# Fitting a nanobody to a strand and a helix

A binder at this site had to satisfy several kinds of chemistry at once. A strand offered backbone hydrogen bonds, a helix mixed greasy side chains with polar ones, and acids lay close to arginines, so that a charge attracted by one residue could be repelled by its neighbour. The target was a choline/carnitine acyltransferase domain-containing protein from Protostomia, and the binder was a 126-residue nanobody. All structures and binding outcomes here were computed predictions, not experimental measurements.

Target sequence: MARFLFFTEFQLDDKSKNFITEALIKYKKITDSLDINLLEFLDFGRNTCKKHKVSPDSIMQLAFQIAHYKLNKRFVSTYESCSTAAFKHGRTETMRPCTVETKAVCLDISSKDKPAREFIVEKIKKCSALHGQLIKEAAMGQGFDRHLFALRVLAEKNGKVPELYTDPAFSRLNHYVLSTSTLNSDALMLGAFGPVVPDGYGIGYSIWNDRLGSIVSNYRDHSDGAGYIQCLEQALRDLYDCLK

Starting nanobody: EVQLLESGGGLVQAGDSLRLSCAASGRTNGVYTMGWFRQAPGKEREFVAAIKWYDDSTYYADSVKGRFTISRDNAKNTVYLQMNSLKPEDTAIYYCAAPTILISSGRFTESQFDYWGQGTQVTVSS

Predicted starting complex, target first:
């Protein structure tokens, strides 16, 4: 659990007092509109993933997508923060864990007529391998989204914005309903992972040797956080049942 | 923010049945699990039973399996503990409890629960 910052009162002019007052009102409005739901999943963790030669992070990201599909019956854009470990003071990069491969697993897990376990496990392992590749590319500064951002900045500097960036499909791709980050990166666990779109979820998570944890935030009146966290528990159980 | 109120305790004879109720009120939209604990005189509070609301999974301590049944009424936000074949060893204060987090396993400990009722006494005479 992250520590809370304590307010320290200073001698302030009226302009600074007004700015502080406005910030406090905005903070209260935002926090009053959020639901927070927590999961502690005790049936497996990192050790089980290692035993079955799958990435624990890939399993978590797959579970987030399965949970959303179970709840809302649609696939959505997912954001995962990713550090650039190539430099001593790495920077956070973006990667998109939702792929054709993860969608196939979501469909299999949710199907009434599920494929044989061996086929599902093979797809899970493919998801894990691809996830590792995408994280490596993003961490080395070669992520797709960083490249697109750089091209947009250069195009805007030259007074031309390519049709890609104005296409409604591009807007939908950047509508990150699932915004995710691991909890073991700094003490930004609480509130730092708020949803980035009205109908979205901010998802922090932790991976321990024998258990998994997640904190899910959402806007109370725009999405179903209690339903999501229950679907997440089910998704993790479904994945565990496939692997064991 | 969630209030839990137990009822249904009393004095019964060994072999009798008793049904406890726990009504939840307040902000209940985040209540995923409700459980029963009990504390006999001079002993630690121990887990009895729990039910998850989204899939109706039930969990029981070994000492009560086959004799106790936990159930719920979602419309009333109420959980019931049907206690059959009661023994003097079941004499305890029974507490209703709920965690603030969703706990995936069936191994429930006192420290995982944050909301507690005041308890209801169950006494089973020999």

Residues are numbered sequentially along each chain, without an antibody numbering scheme. Each variant was built on the best design so far, called the reference, and compared with it.

## CDR2 and CDR3 around the target's Glu233

The first variant combined Lys52→Thr in CDR2 with Ile101→Arg in CDR3. Lys52 had formed a salt bridge with the target's Glu233, close to its Arg237, and Ile101 had rested against its Leu38. By the model's reckoning, this variant was a weaker binder than the reference, and it was dropped. No reliable pose emerged. Removing a salt bridge and putting a charge beside a leucine could each have been costly.

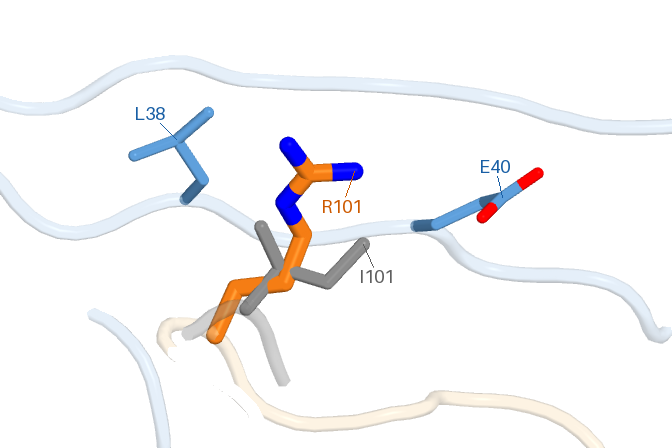
Ile101→Arg near the target's Leu38 and Glu40, with the old side chain in gray, the new one in orange and target residues in blue. These views use one predicted model apiece and draw its polar contacts as dashes; the text follows the consensus of the predictions, so the two can differ.

The next variant paired Lys52→Arg with Ser57→Arg, again changing the partner of the target's Glu233, along with a serine that had no lasting contact. Owing to these replacements, the modelled complex strengthened, and the variant became the reference. Arg52 kept the salt bridge, which its broad guanidinium group may have suited. Arg57 merely sat near the like charge of the target's Arg237, so the contacts left the gain largely unexplained.

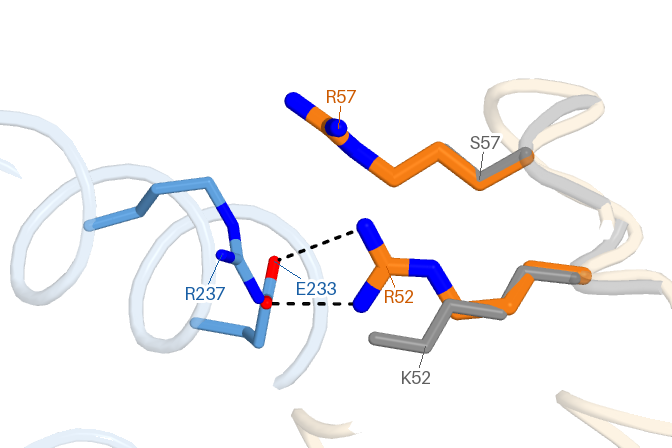
Lys52→Arg and Ser57→Arg beside the target's Glu233 and Arg237.

Leu102→Gln and Ser104→Tyr altered the stretch of CDR3 that paired with the target's strand. Leu102 had made backbone hydrogen bonds with the target's Leu38 and Glu40 while nestling against Leu39, Ile229 and Glu233. Ser104 had hydrogen-bonded to the target's Glu40, Leu42, Asp43 and Arg237, and touched Phe41 and Glu233. For this variant, we'd expect binding far weaker than the reference's, and it was discarded. The model found no dependable pose. A polar amide in a greasy spot, a large ring in a serine's space, or both may have disrupted the pairing.

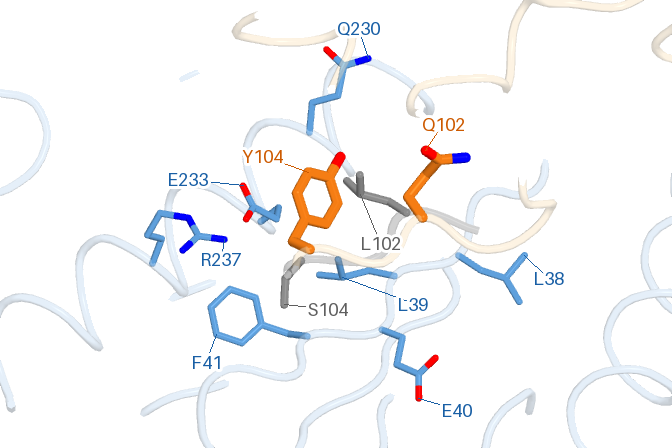
Leu102→Gln and Ser104→Tyr among the target's Leu38 to Phe41, Gln230, Glu233 and Arg237.

Ser105→Gly removed a side chain that had leaned on the target's Leu42. The binder with this replacement was predicted to outbind the reference and took its place. Gly105 only grazed the target, but neighbouring Ser104 now bonded to the target's Leu42 backbone to backbone and gained hydrogen bonds to Glu233 and Arg237. Glycine's flexibility probably let the loop settle more comfortably.

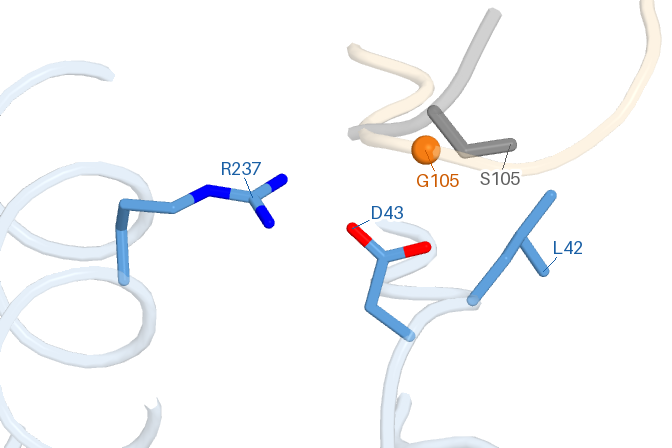
Ser105→Gly near the target's Leu42, Asp43 and Arg237.

## The face of the helix

Asn29→Arg and Tyr32→Phe in CDR1 arrived together with Pro99→Arg in CDR3. Asn29 had brushed the target's Ala226, and Pro99 had made no steady contact. Tyr32 had hydrogen-bonded to the target's Asn37 and lain across Ala226, Ile229 and Gln230. The model suggested that this variant left the binder better able to bind the target, so all three replacements were carried forward. Arg29 formed a salt bridge with the target's Asp224 and pressed against Ala226. Phe32 kept the helix contacts without the hydrogen bond, and Arg99 found no partner. The new salt bridge was a plausible source of the gain, though it was not tested alone.

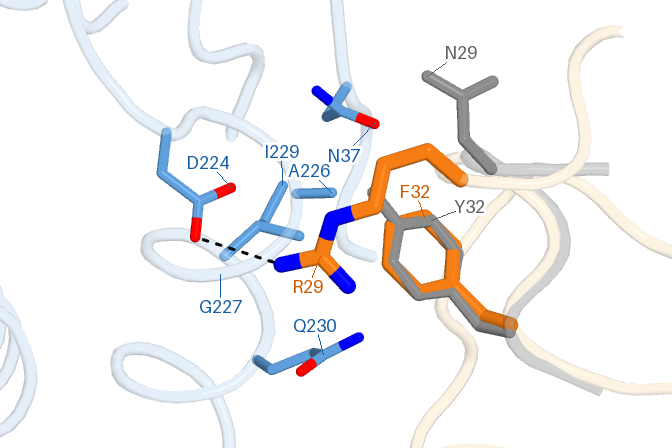
Asn29→Arg and Tyr32→Phe near the target's Asn37, Asp224, Ala226, Ile229 and Gln230.

Another variant carried Phe32→Leu, Arg52→Leu and Leu102→Tyr. Phe32 had covered the target's Ala226, Ile229 and Gln230, Arg52 had paired with its Glu233, and Leu102 had sat between its strand and helix. By the model's reckoning, this was a far weaker binder, and the reference stayed. No trustworthy pose was obtained. With a ring lost, a charge removed and a leucine enlarged, the cause could not be assigned to one position.

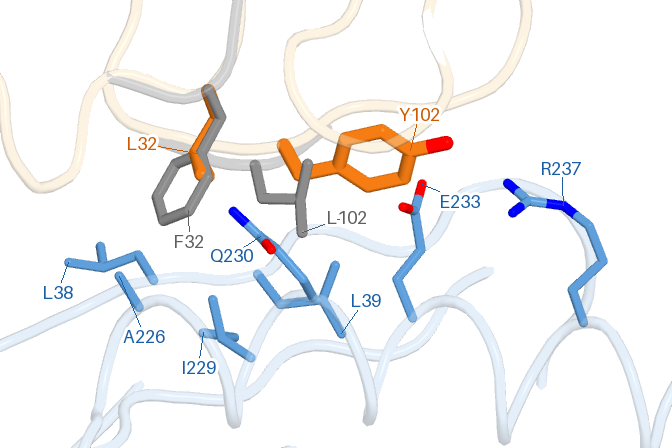
Phe32→Leu and Leu102→Tyr near the target's Leu38, Leu39, Ala226, Ile229, Gln230 and Glu233.

## The CDR2 turn and the flanks of CDR3

Tyr54→Thr shortened a CDR2 residue that had touched the target's Gln230 and hydrogen-bonded to its Glu233. With this replacement, the computed complex held about as well as before, and the reference was unchanged. Thr54 still reached Gln230 but lost the hydrogen bond. That bond apparently added little, perhaps because Arg52 already engaged the same glutamate.

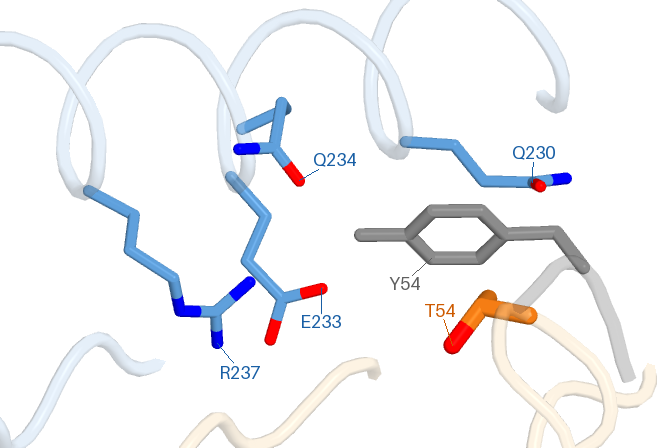
Tyr54→Thr beside the target's Gln230, Glu233, Gln234 and Arg237.

Tyr54→Ser revisited that contact with the target's Gln230 and Glu233, this time alongside Ile103→Asn, where the isoleucine had rested on the target's Leu42. We'd expect this variant to bind on par with the reference, and it was not adopted. Ser54 still touched Gln230, while Asn103 traded the leucine contact for a hydrogen bond to the target's Glu40. Both positions seemed tolerant of smaller or more polar side chains, although opposing effects might have cancelled.

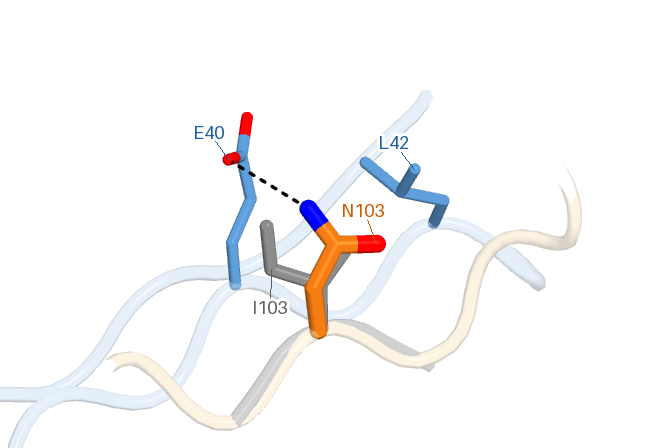
Ile103→Asn next to the target's Glu40 and Leu42.

Asp56→Gly in CDR2 and Gln112→Asp in CDR3 changed two residues with no steady hold on the target. The binder with this pair outbound the reference in the prediction and succeeded it. Neither new residue made a steady contact, but the binder's Arg107 gained a salt bridge with the target's Glu40. The effect was probably indirect, perhaps through loop shape.

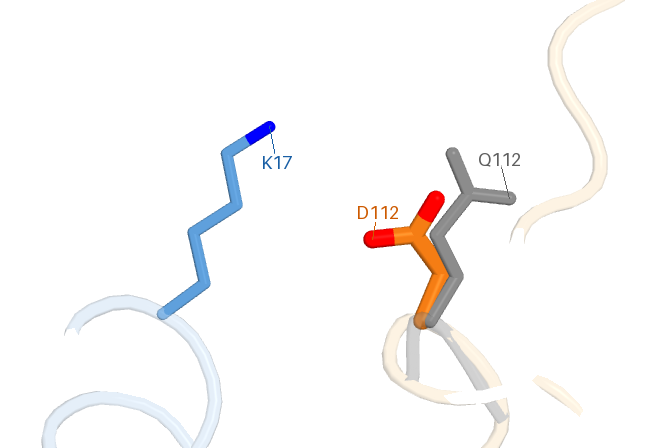
Gln112→Asp, shown with the target's Lys17.

## Between strand and helix

Arg29→Asn, Leu102→Pro and Ile103→Leu were then combined. Arg29 had engaged the target's Asp224 and Ala226, Leu102 had bonded to the backbone of its Leu38 and Glu40, and Ile103 had touched its Leu42. This variant was predicted to leave the binder far less able to bind, and it was set aside. It yielded no convincing pose. Proline lacks the backbone NH that strand pairing uses, which made it a likely contributor, though the loss of Arg29's charge may also have mattered.

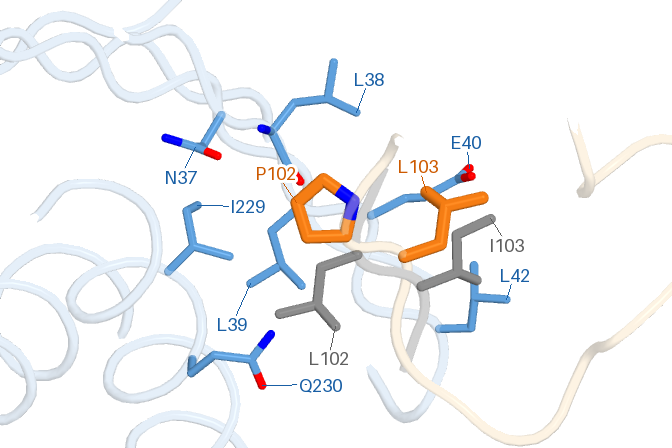
Leu102→Pro and Ile103→Leu near the target's Asn37 to Glu40, Leu42, Ile229 and Gln230.

Leu102→Tyr was next tried alone, replacing the side chain that fitted among the target's Leu39, Ile229, Gln230 and Glu233. By the model's reckoning, the variant was a far weaker binder, so leucine stayed. Tyr102 kept the same neighbours and backbone bonds, although the binder's Ser104 no longer touched the target's Glu233. These contacts hardly explained so large a loss. Together with the glutamine and proline variants, the result suggested a space closely matched to leucine's size and shape.

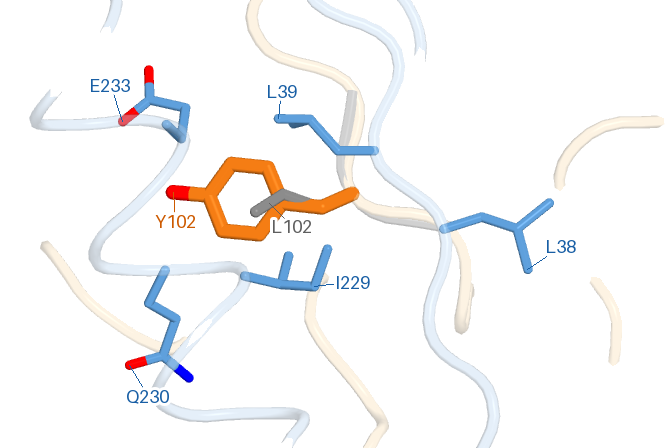
Leu102→Tyr among the target's Leu38, Leu39, Ile229, Gln230 and Glu233.

## CDR1 and its surroundings

Arg27→Val removed a side chain that had formed a salt bridge with the target's Asp35 while lying near its Arg220. After this replacement, the modelled complex was about as stable as before, and the reference was retained. Val27 made no lasting contact. The pose shifted, and the binder's Arg29 left the target's Asp224 and Ala226 for Asp35 and Arg220, apparently covering for the missing arginine.

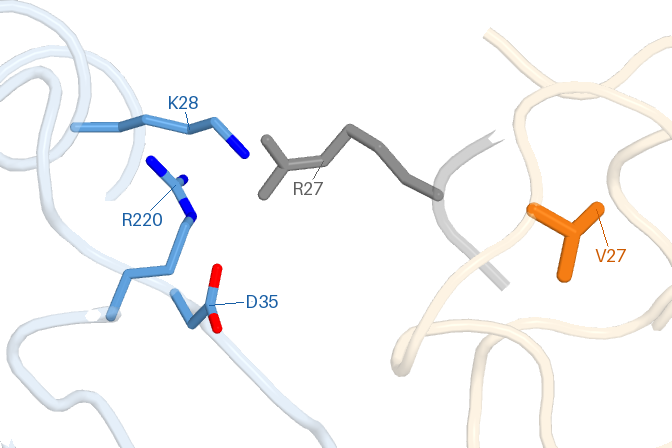
Arg27→Val near the target's Lys28, Asp35 and Arg220.

Phe32→Asn came with Ser111→Gly. Phe32 had lain against the target's Asn37, Ala226, Ile229 and Gln230, whereas Ser111 had no steady partner. For this variant, we'd expect much weaker binding than the reference's, and it was not kept. Neither new residue held on to the target, the pose moved, and the binder's Arg29 lost its bridge to the target's Asp224. Loss of the ring was the likelier cause, since a small amide could not cover the same surface.

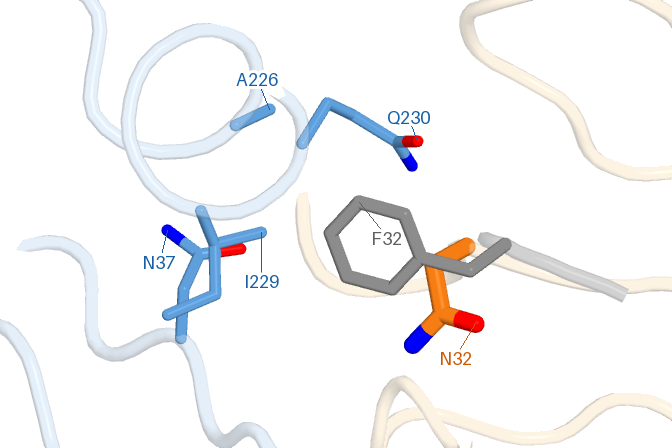
Phe32→Asn facing the target's Asn37, Ala226, Ile229 and Gln230.

Phe32→Ala was joined by Arg52→Ser and Tyr54→Met. Phe32 had covered that same patch, Arg52 had bridged to the target's Glu233, and Tyr54 had touched its Gln230. The binder with these replacements was predicted to underperform the reference by a wide margin and was dropped. Ala32 lost contact, Ser52 only skimmed the target's Gln230, and Met54 lay against Ala226 and Gln230. The methionine apparently could not make up for the missing ring and salt bridge.

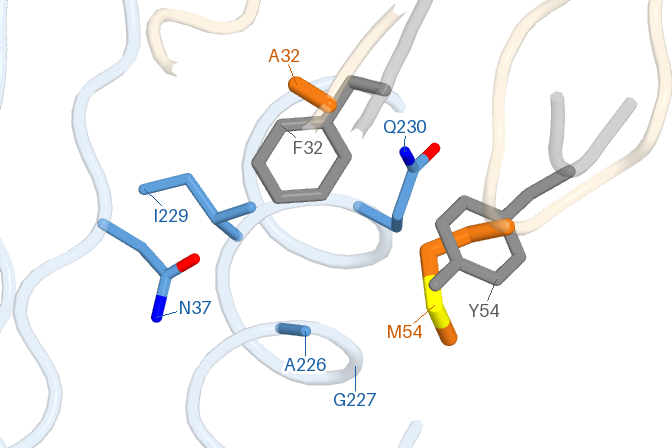
Phe32→Ala and Tyr54→Met near the target's Asn37, Ala226, Gly227, Ile229 and Gln230.

## The interface as a whole

The best design carried Asn29→Arg, Tyr32→Phe, Lys52→Arg, Asp56→Gly, Ser57→Arg, Pro99→Arg, Ser105→Gly and Gln112→Asp. It was predicted to bind far better than the starting nanobody, with a confidently modelled interface.

Final nanobody: EVQLLESGGGLVQAGDSLRLSCAASGRTRGVFTMGWFRQAPGKEREFVAAIRWYDGRTYYADSVKGRFTISRDNAKNTVYLQMNSLKPEDTAIYYCAARTILISGGRFTESDFDYWGQGTQVTVSS

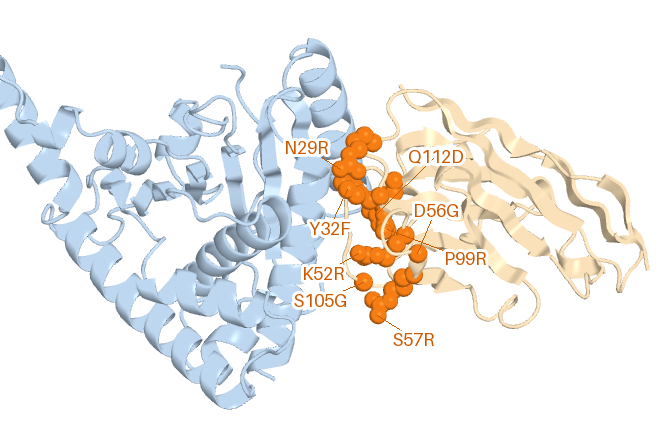
The whole final complex, with the target in pale blue, the binder in pale orange and the side chains that differ from the start as orange spheres.

The predictions favored a CDR3 paired with the backbone of the target's Leu38 and Glu40. In the binder, they favored leucine at 102 against the target's Leu39 and Ile229, a small hydrogen-bonding serine at 104, and glycine at 105. They also favored an aromatic ring at binder position 32 over the helix, and positive side chains at 52, 29 and 107 facing the target's Glu233, Asp224 and Glu40. Binder positions 27, 54 and 103 appeared more forgiving.

The clearest thing to avoid was replacing Leu102, since tyrosine alone caused a large predicted loss. Every variant that gave up the ring at 32 or the positive charge at 52 was also predicted to bind more weakly, although those changes always came with others.